# Fitting a minibinder to a bacterial DUF2282 protein

How does a binder cover greasy side chains while also satisfying the polar backbone beside them? This site on a bacterial DUF2282 domain-containing protein poses that problem: a helix displays phenylalanines and a methionine, while nearby loops expose leucines and backbone groups.

The target sequence is: MRWALKLLTVAVALGLPLSANASQCIKAGGWGTGALESFASFMSEAAMKNSAKARLGDAVKIGPAKTKCEIKGLLYECNSSAKACK

The starting 91-residue minibinder is: DELWNLYLKLAISERLYVVRKVKNGEMSREFARRLARKMAHEPPPPAIAKIKMSDKHKRIKERFMAIVDGDEDDEDALEEAFEALLAELDQ

Modelled complex:
Amino acid sequence: MRWALKLLTVAVALGLPLSANASQCIKAGGWGTGALESFASFMSEAAMKNSAKARLGDAVKIGPAKTKCEIKGLLYECNSSAKACK
Amino acid sequence: DELWNLYLKLAISERLYVVRKVKNGEMSREFARRLARKMAHEPPPPAIAKIKMSDKHKRIKERFMAIVDGDEDDEDALEEAFEALLAELDQ
Repeated sequence: MRWALKLLTVAVALGLPLSANASQCIKAGGWGTGALESFASFMSEAAMKNSAKARLGDAVKIGPAKTKCEIKGLLYECNSSAKACK
Repeated sequence: DELWNLYLKLAISERLYVVRKVKNGEMSREFARRLARKMAHEPPPPAIAKIKMSDKHKRIKERFMAIVDGDEDDEDALEEAFEALLAELDQ
């Protein structure tokens, strides 16, 4: 009796990965630098979007970007991330 | 003195990048105007802001701000104007 339940457990585990009809999503990221914060922010978002397209193709849907910036000496360094789904 | 020169060269070059993106059809003119206004009104970092600006750098910064705050729509004219400012910084 217990060996029959083990076969059902294997089928359930395989079923979860096979639910791939859900969107395929990643957390895309990018960083940029610049003397002006808004430029560095823009470049970080562009890098994030290019990364998402390289991984998931040009039809990828990219959600709202979240960007954080820090001063590194004379330049700003910004990092952007977003949920990207195809 | 030398830090102001470097900062202004970088800031003007970053604005020129945006102008060239519009010329190449890679960025809309409306988006570029919004970005440029944010870029132009950013304060310099504290390490630079406390350094006294030379008369040369004051005039270049004033001309840079006048171009960005203006309504010039011709990207060829914008590119030429920013390149002239960069050339003055190299003198």

All structures and outcomes here are computed, so experiments might show something different. Each candidate is made from the current lead, initially the starting design, and every mutation is in the binder.

## 1. K21L

K21, in the binder's first helix, has no steady target contact. How does K21L compare with the starting design?

It probably outperforms it, and becomes the current lead. L21 rests against target F42, suggesting that leucine helps bury this ring, although binder E42 stops packing against target S38.

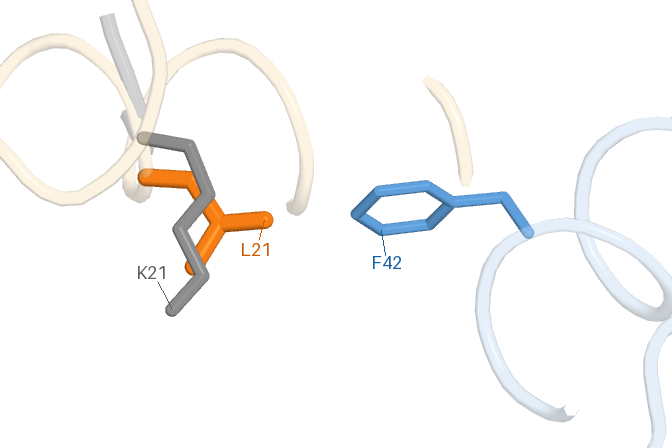
K21L beside target F42, with the old side chain gray, the new one orange and the target blue. Only one of the repeated predictions is pictured each time, with dashes for its possible hydrogen bonds; only those that persist from model to model count as bonds in the text.

## 2. Y17A

Y17, also in the first helix, lies against target F39 and M43. Would Y17A disrupt binding?

No, predicted binding looks undisturbed, and the lead stays. Alanine keeps only the F39 contact, so touching M43 seems dispensable.

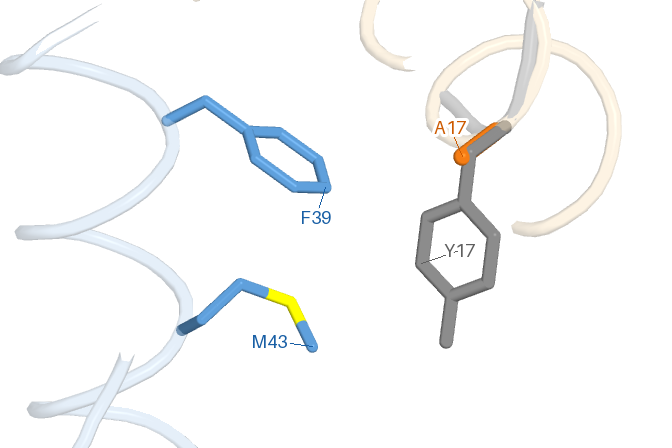
Y17A with target F39 and M43.

## 3. Y7L

Y7, early in that helix, touches A35 in a target loop. Does Y7L gain or lose affinity?

It is predicted to lose a great deal. Leucine only grazes A35, perhaps because filling this space takes a larger ring.

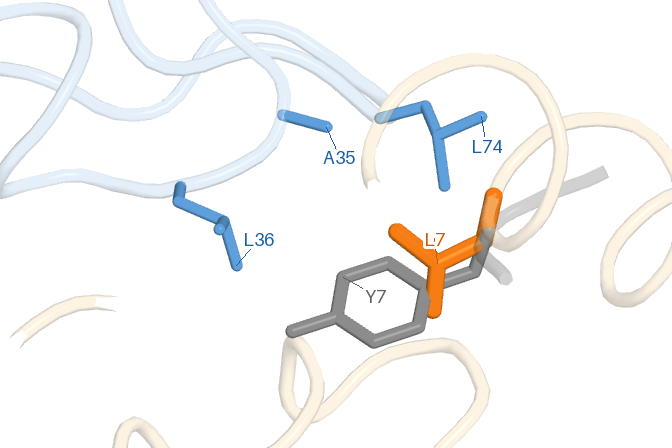
Y7L near target A35, L36 and L74.

## 4. E14K

E14, midway along the first helix, contacts target G34, A35 and F39 and hydrogen-bonds to the backbone of A35 and L36. What does E14K mean for target engagement?

Engagement is probably much weaker, and no reliable pose emerges. A likely difficulty is that lysine puts a long, positive side chain where glutamate accepts hydrogen bonds.

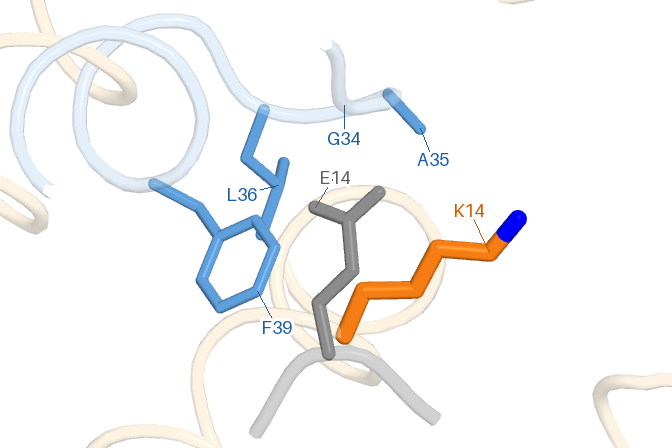
E14K, laid onto the earlier design's pose, with target G34, A35, L36 and F39.

## 5. E14S/Y17F

Binder E14 bonds to the target's loop backbone, while Y17 covers target F39 and M43. How does E14S/Y17F measure up to the current lead?

It probably falls far short. F17 keeps both contacts, but S14 touches only target F39. The lost hydrogen bonds may contribute, though neither mutation is tested alone.

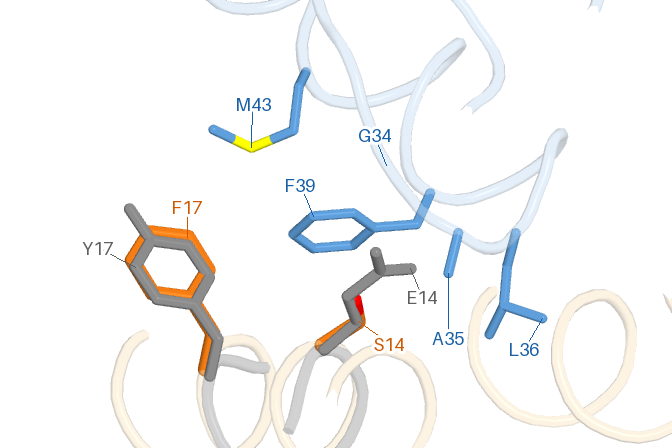
E14S/Y17F with target G34, A35, L36, F39 and M43.

## 6. Y17R

Would Y17R, which replaces the ring against target F39 and M43 with a charged side chain, disrupt binding?

No, modelled binding is about the same, and the lead keeps tyrosine. Like alanine, arginine retains only F39, suggesting a tolerant position.

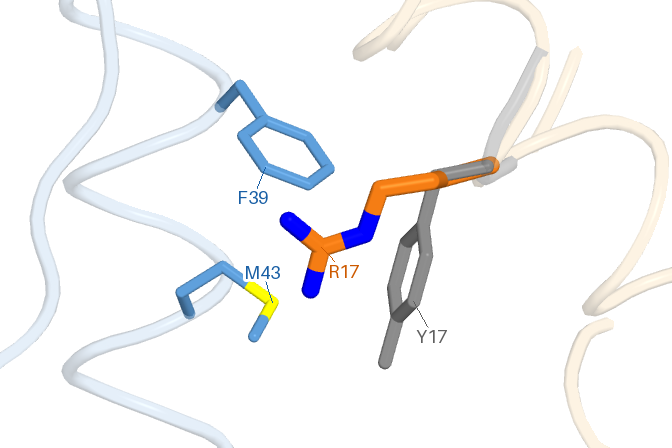
Y17R beside target F39 and M43.

## 7. Y7F/E14G

Binder Y7 and E14 both touch target A35, and E14 bonds to its backbone. Does affinity rise or fall with Y7F/E14G?

Predicted affinity falls sharply, with no dependable pose. Glycine removes the carboxylate and may loosen the helix, but its effect cannot be separated from losing the tyrosine hydroxyl.

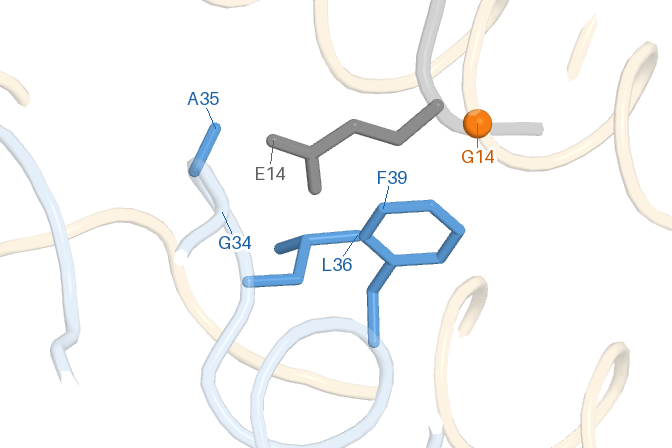
E14G with target G34, A35, L36 and F39.

## 8. E14G/Y17L

Binder E14 and Y17, a helical turn apart, share target F39. What follows for engagement from E14G/Y17L?

It probably weakens greatly, and the binder's placement is uncertain. Since position 17 accepts alanine and arginine, glycine is the likelier cause, though it is not isolated.

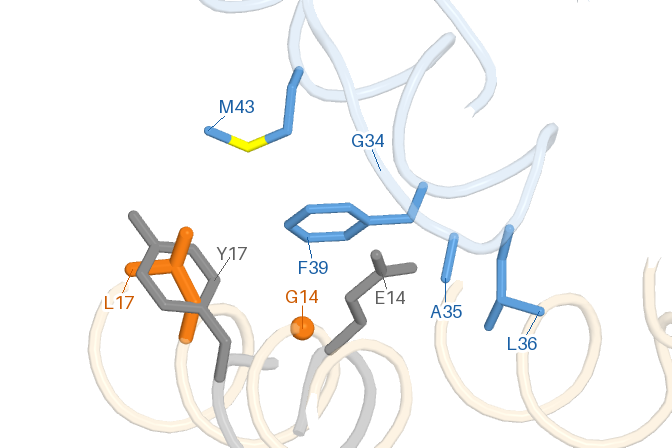
E14G/Y17L with target G34, A35, L36, F39 and M43.

## 9. L10F/M27F

L10 in the binder's first helix meets target A35, and M27 in the following loop meets target F42. How does L10F/M27F fare against the current lead?

It probably does far worse. Both rings keep those contacts and F10 adds target L75, but binder F31 loses target F42. Either ring might crowd its neighbours.

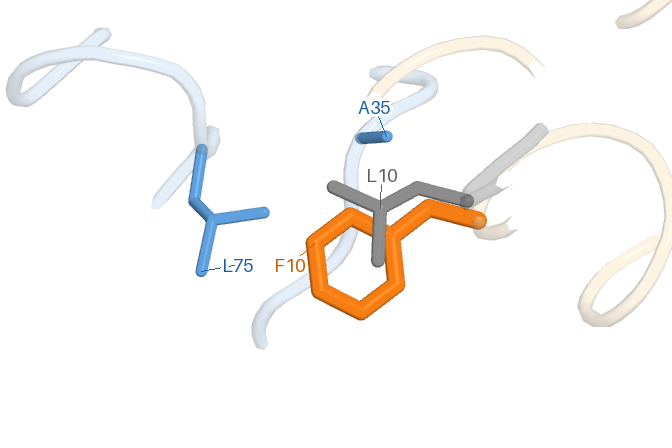
L10F beside target A35 and L75.

## 10. M39F

M39, in the binder's second helix, nestles against target L36 and F39. Would M39F disrupt binding?

Yes, severe disruption is predicted. The ring keeps both partners and adds target S38, so the contacts alone do not explain it. Methionine's flexibility may matter.

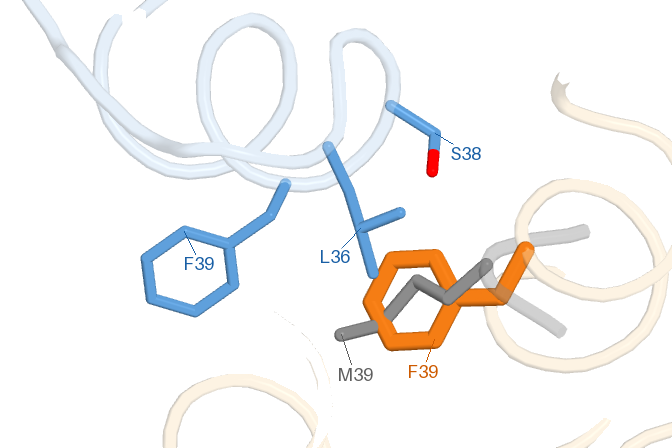
M39F among target L36, S38 and F39.

## 11. L35V/P45F

L35 in the binder's second helix touches target S38 and F42, while P45 in the next loop touches target I71. Does L35V/P45F gain or lose affinity?

A large loss is expected, and no pose can be trusted. Valine is shorter and less suited to helices, while replacing proline may reshape the loop; either could be responsible.

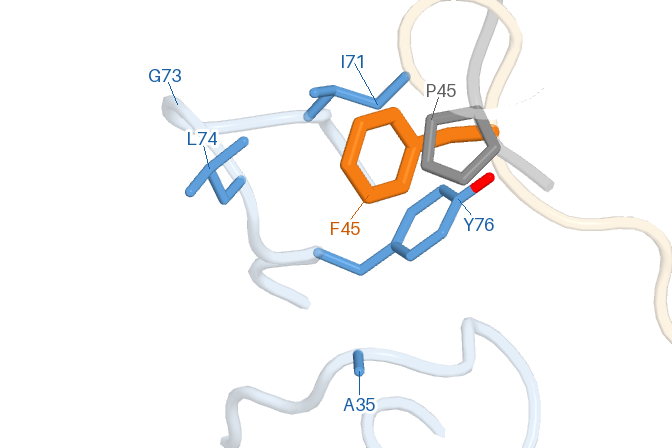
P45F with target A35, I71, G73, L74 and Y76.

## 12. I48F

I48, in that same binder loop, leans on target L74. What happens to engagement with I48F?

It probably weakens. F48 still meets L74, but binder P45 trades target I71 for Y76, binder P46 picks up I71, and binder E42 regains packing against target S38. The bulkier ring appears to shift the loop unfavorably.

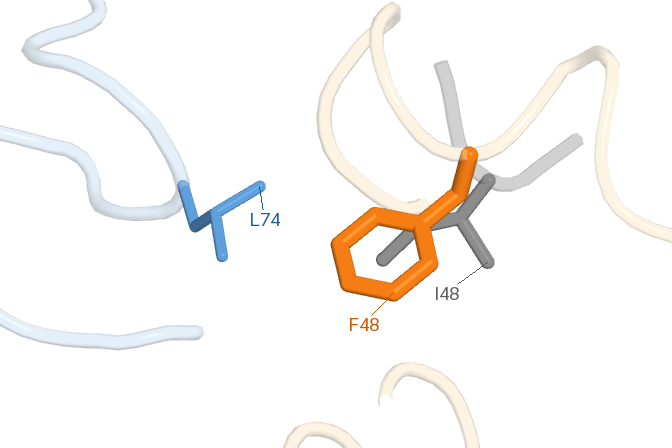
I48F beside target L74.

## 13. F64R

F64, in the binder's third helix, makes no consistent target contact. How does F64R compare with the current lead?

It probably does better, and is carried forward with K21L. R64 only brushes target L36, too little to explain the gain.

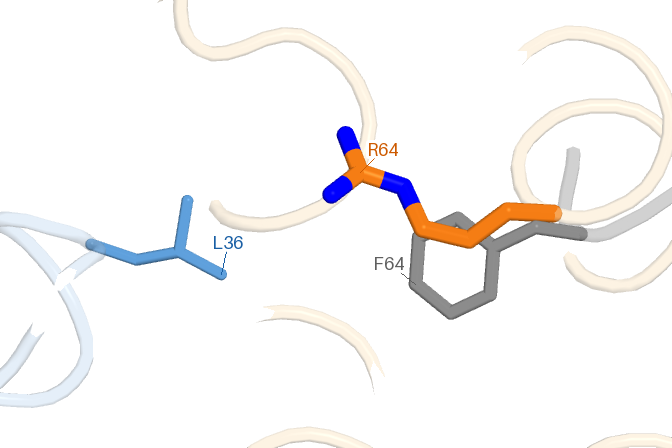
F64R near target L36.

## 14. L35D

Binder L35 sits against S38 and F42 on the target helix. Would L35D disrupt binding?

Yes, computed binding suffers badly. D35 still touches F42, but binder L21 loses it, and binder E42 approaches the like-charged target E37. Binder R34 gains a salt bridge to target E45, and binder M39 meets target S38. The cost of putting charge in a greasy patch plausibly outweighs these additions.

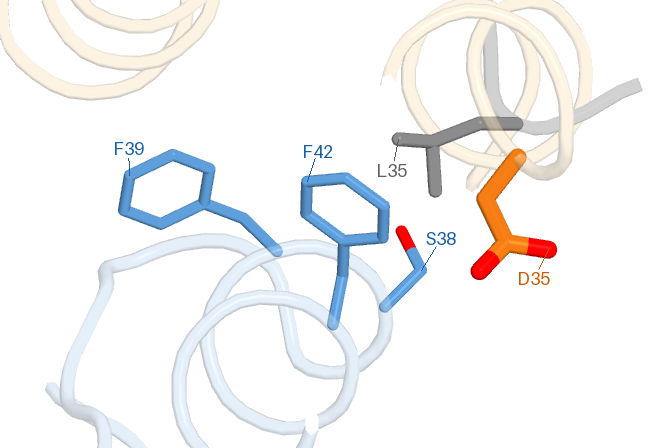
L35D with target S38, F39 and F42.

## 15. E14K/E42Y

Binder E14 bonds to the backbone of target A35 and L36. Binder E42, in a loop, bonds to that of target E37 and S38, and to the S38 side chain. Does E14K/E42Y raise or lower affinity?

It lowers predicted affinity greatly, leaving no convincing pose. E14K alone is already very damaging on an earlier lead, so this says little about E42Y.

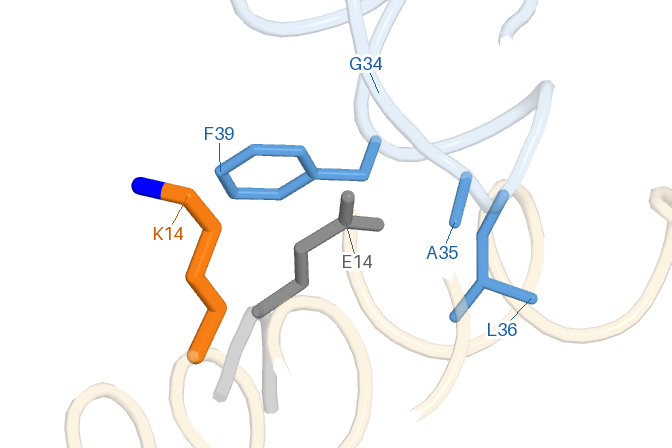
E14K, overlaid on the earlier design's pose, with target G34, A35, L36 and F39.

## 16. E14S/I48L

Binder E14 holds the target loop around A35, while binder I48 touches target L74. What is the consequence of E14S/I48L for engagement?

Probably little changes, and the lead stays. S14 touches only target F39, and L48 keeps L74. Binder Y7 gains target L36, while binder P45 loses target I71.

In contrast to candidate 5, losing E14's hydrogen bonds is tolerated here. L48 or R64 might compensate, or keeping Y17 might matter.

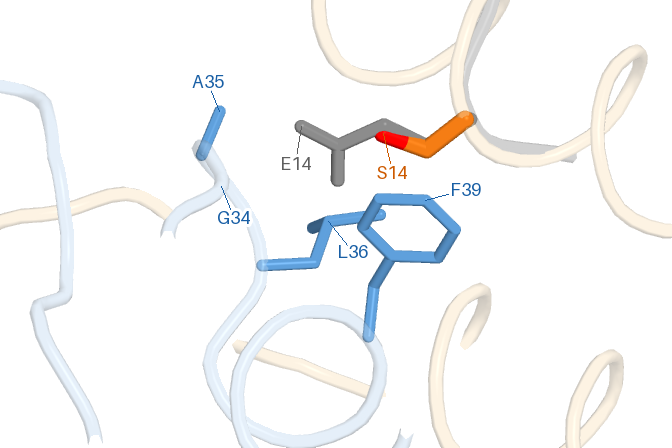
E14S with target G34, A35, L36 and F39.

## 17. Y7W/I48L

Binder Y7 contacts target A35, and binder I48 contacts target L74. How does Y7W/I48L stand against the current lead?

It probably outperforms it, and both mutations are kept. W7 settles against target L36, L48 retains L74, and binder P45 moves from target I71 to L74. Better burial of the two target leucines is a plausible reason, but neither mutation can take sole credit.

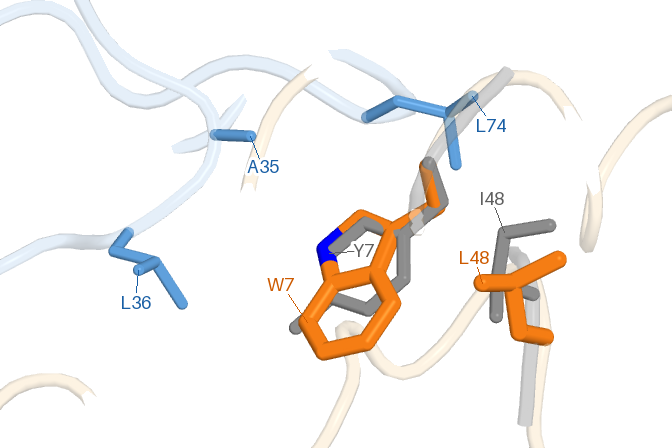
Y7W/I48L with target A35, L36 and L74.

## What this target wants from a binder

The best design overall carries Y7W/K21L/I48L/F64R. It has a confidently modelled interface and is predicted to bind far better than the start.

Its sequence is: DELWNLWLKLAISERLYVVRLVKNGEMSREFARRLARKMAHEPPPPALAKIKMSDKHKRIKERRMAIVDGDEDDEDALEEAFEALLAELDQ

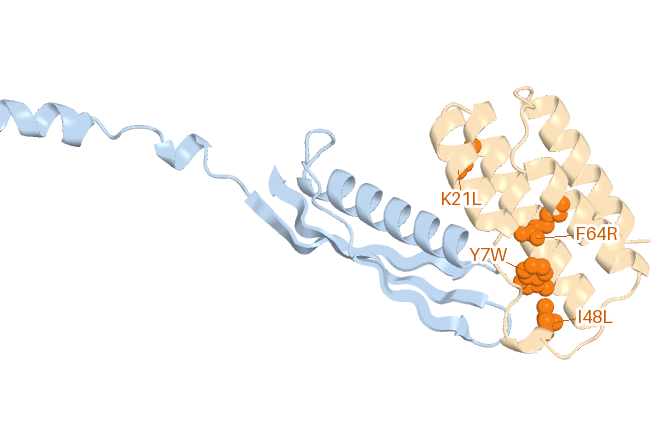
The final complex, with the target pale blue, the binder pale orange and side chains that differ from the start as orange spheres.

The predictions favor hydrophobic cover for the target helix: binder V18 and M39 against target F39, and binder L21, M27, F31 and L35 around target F42. Beside the target's loop leucines, they favor a large aromatic at binder position 7 paired with leucine at 48.

For the exposed target backbone, the favored design uses glutamates at binder positions 14 and 42. Serine at 14 is tolerated in only one combination, and position 42 is never changed alone. Position 17 accepts small or positively charged side chains, and arginine is preferred to phenylalanine at 64 for unclear reasons.

The predictions argue against lysine at 14, aspartate at 35, leucine at 7, and phenylalanine at 39 or 48, even where the larger ring brings additional contacts.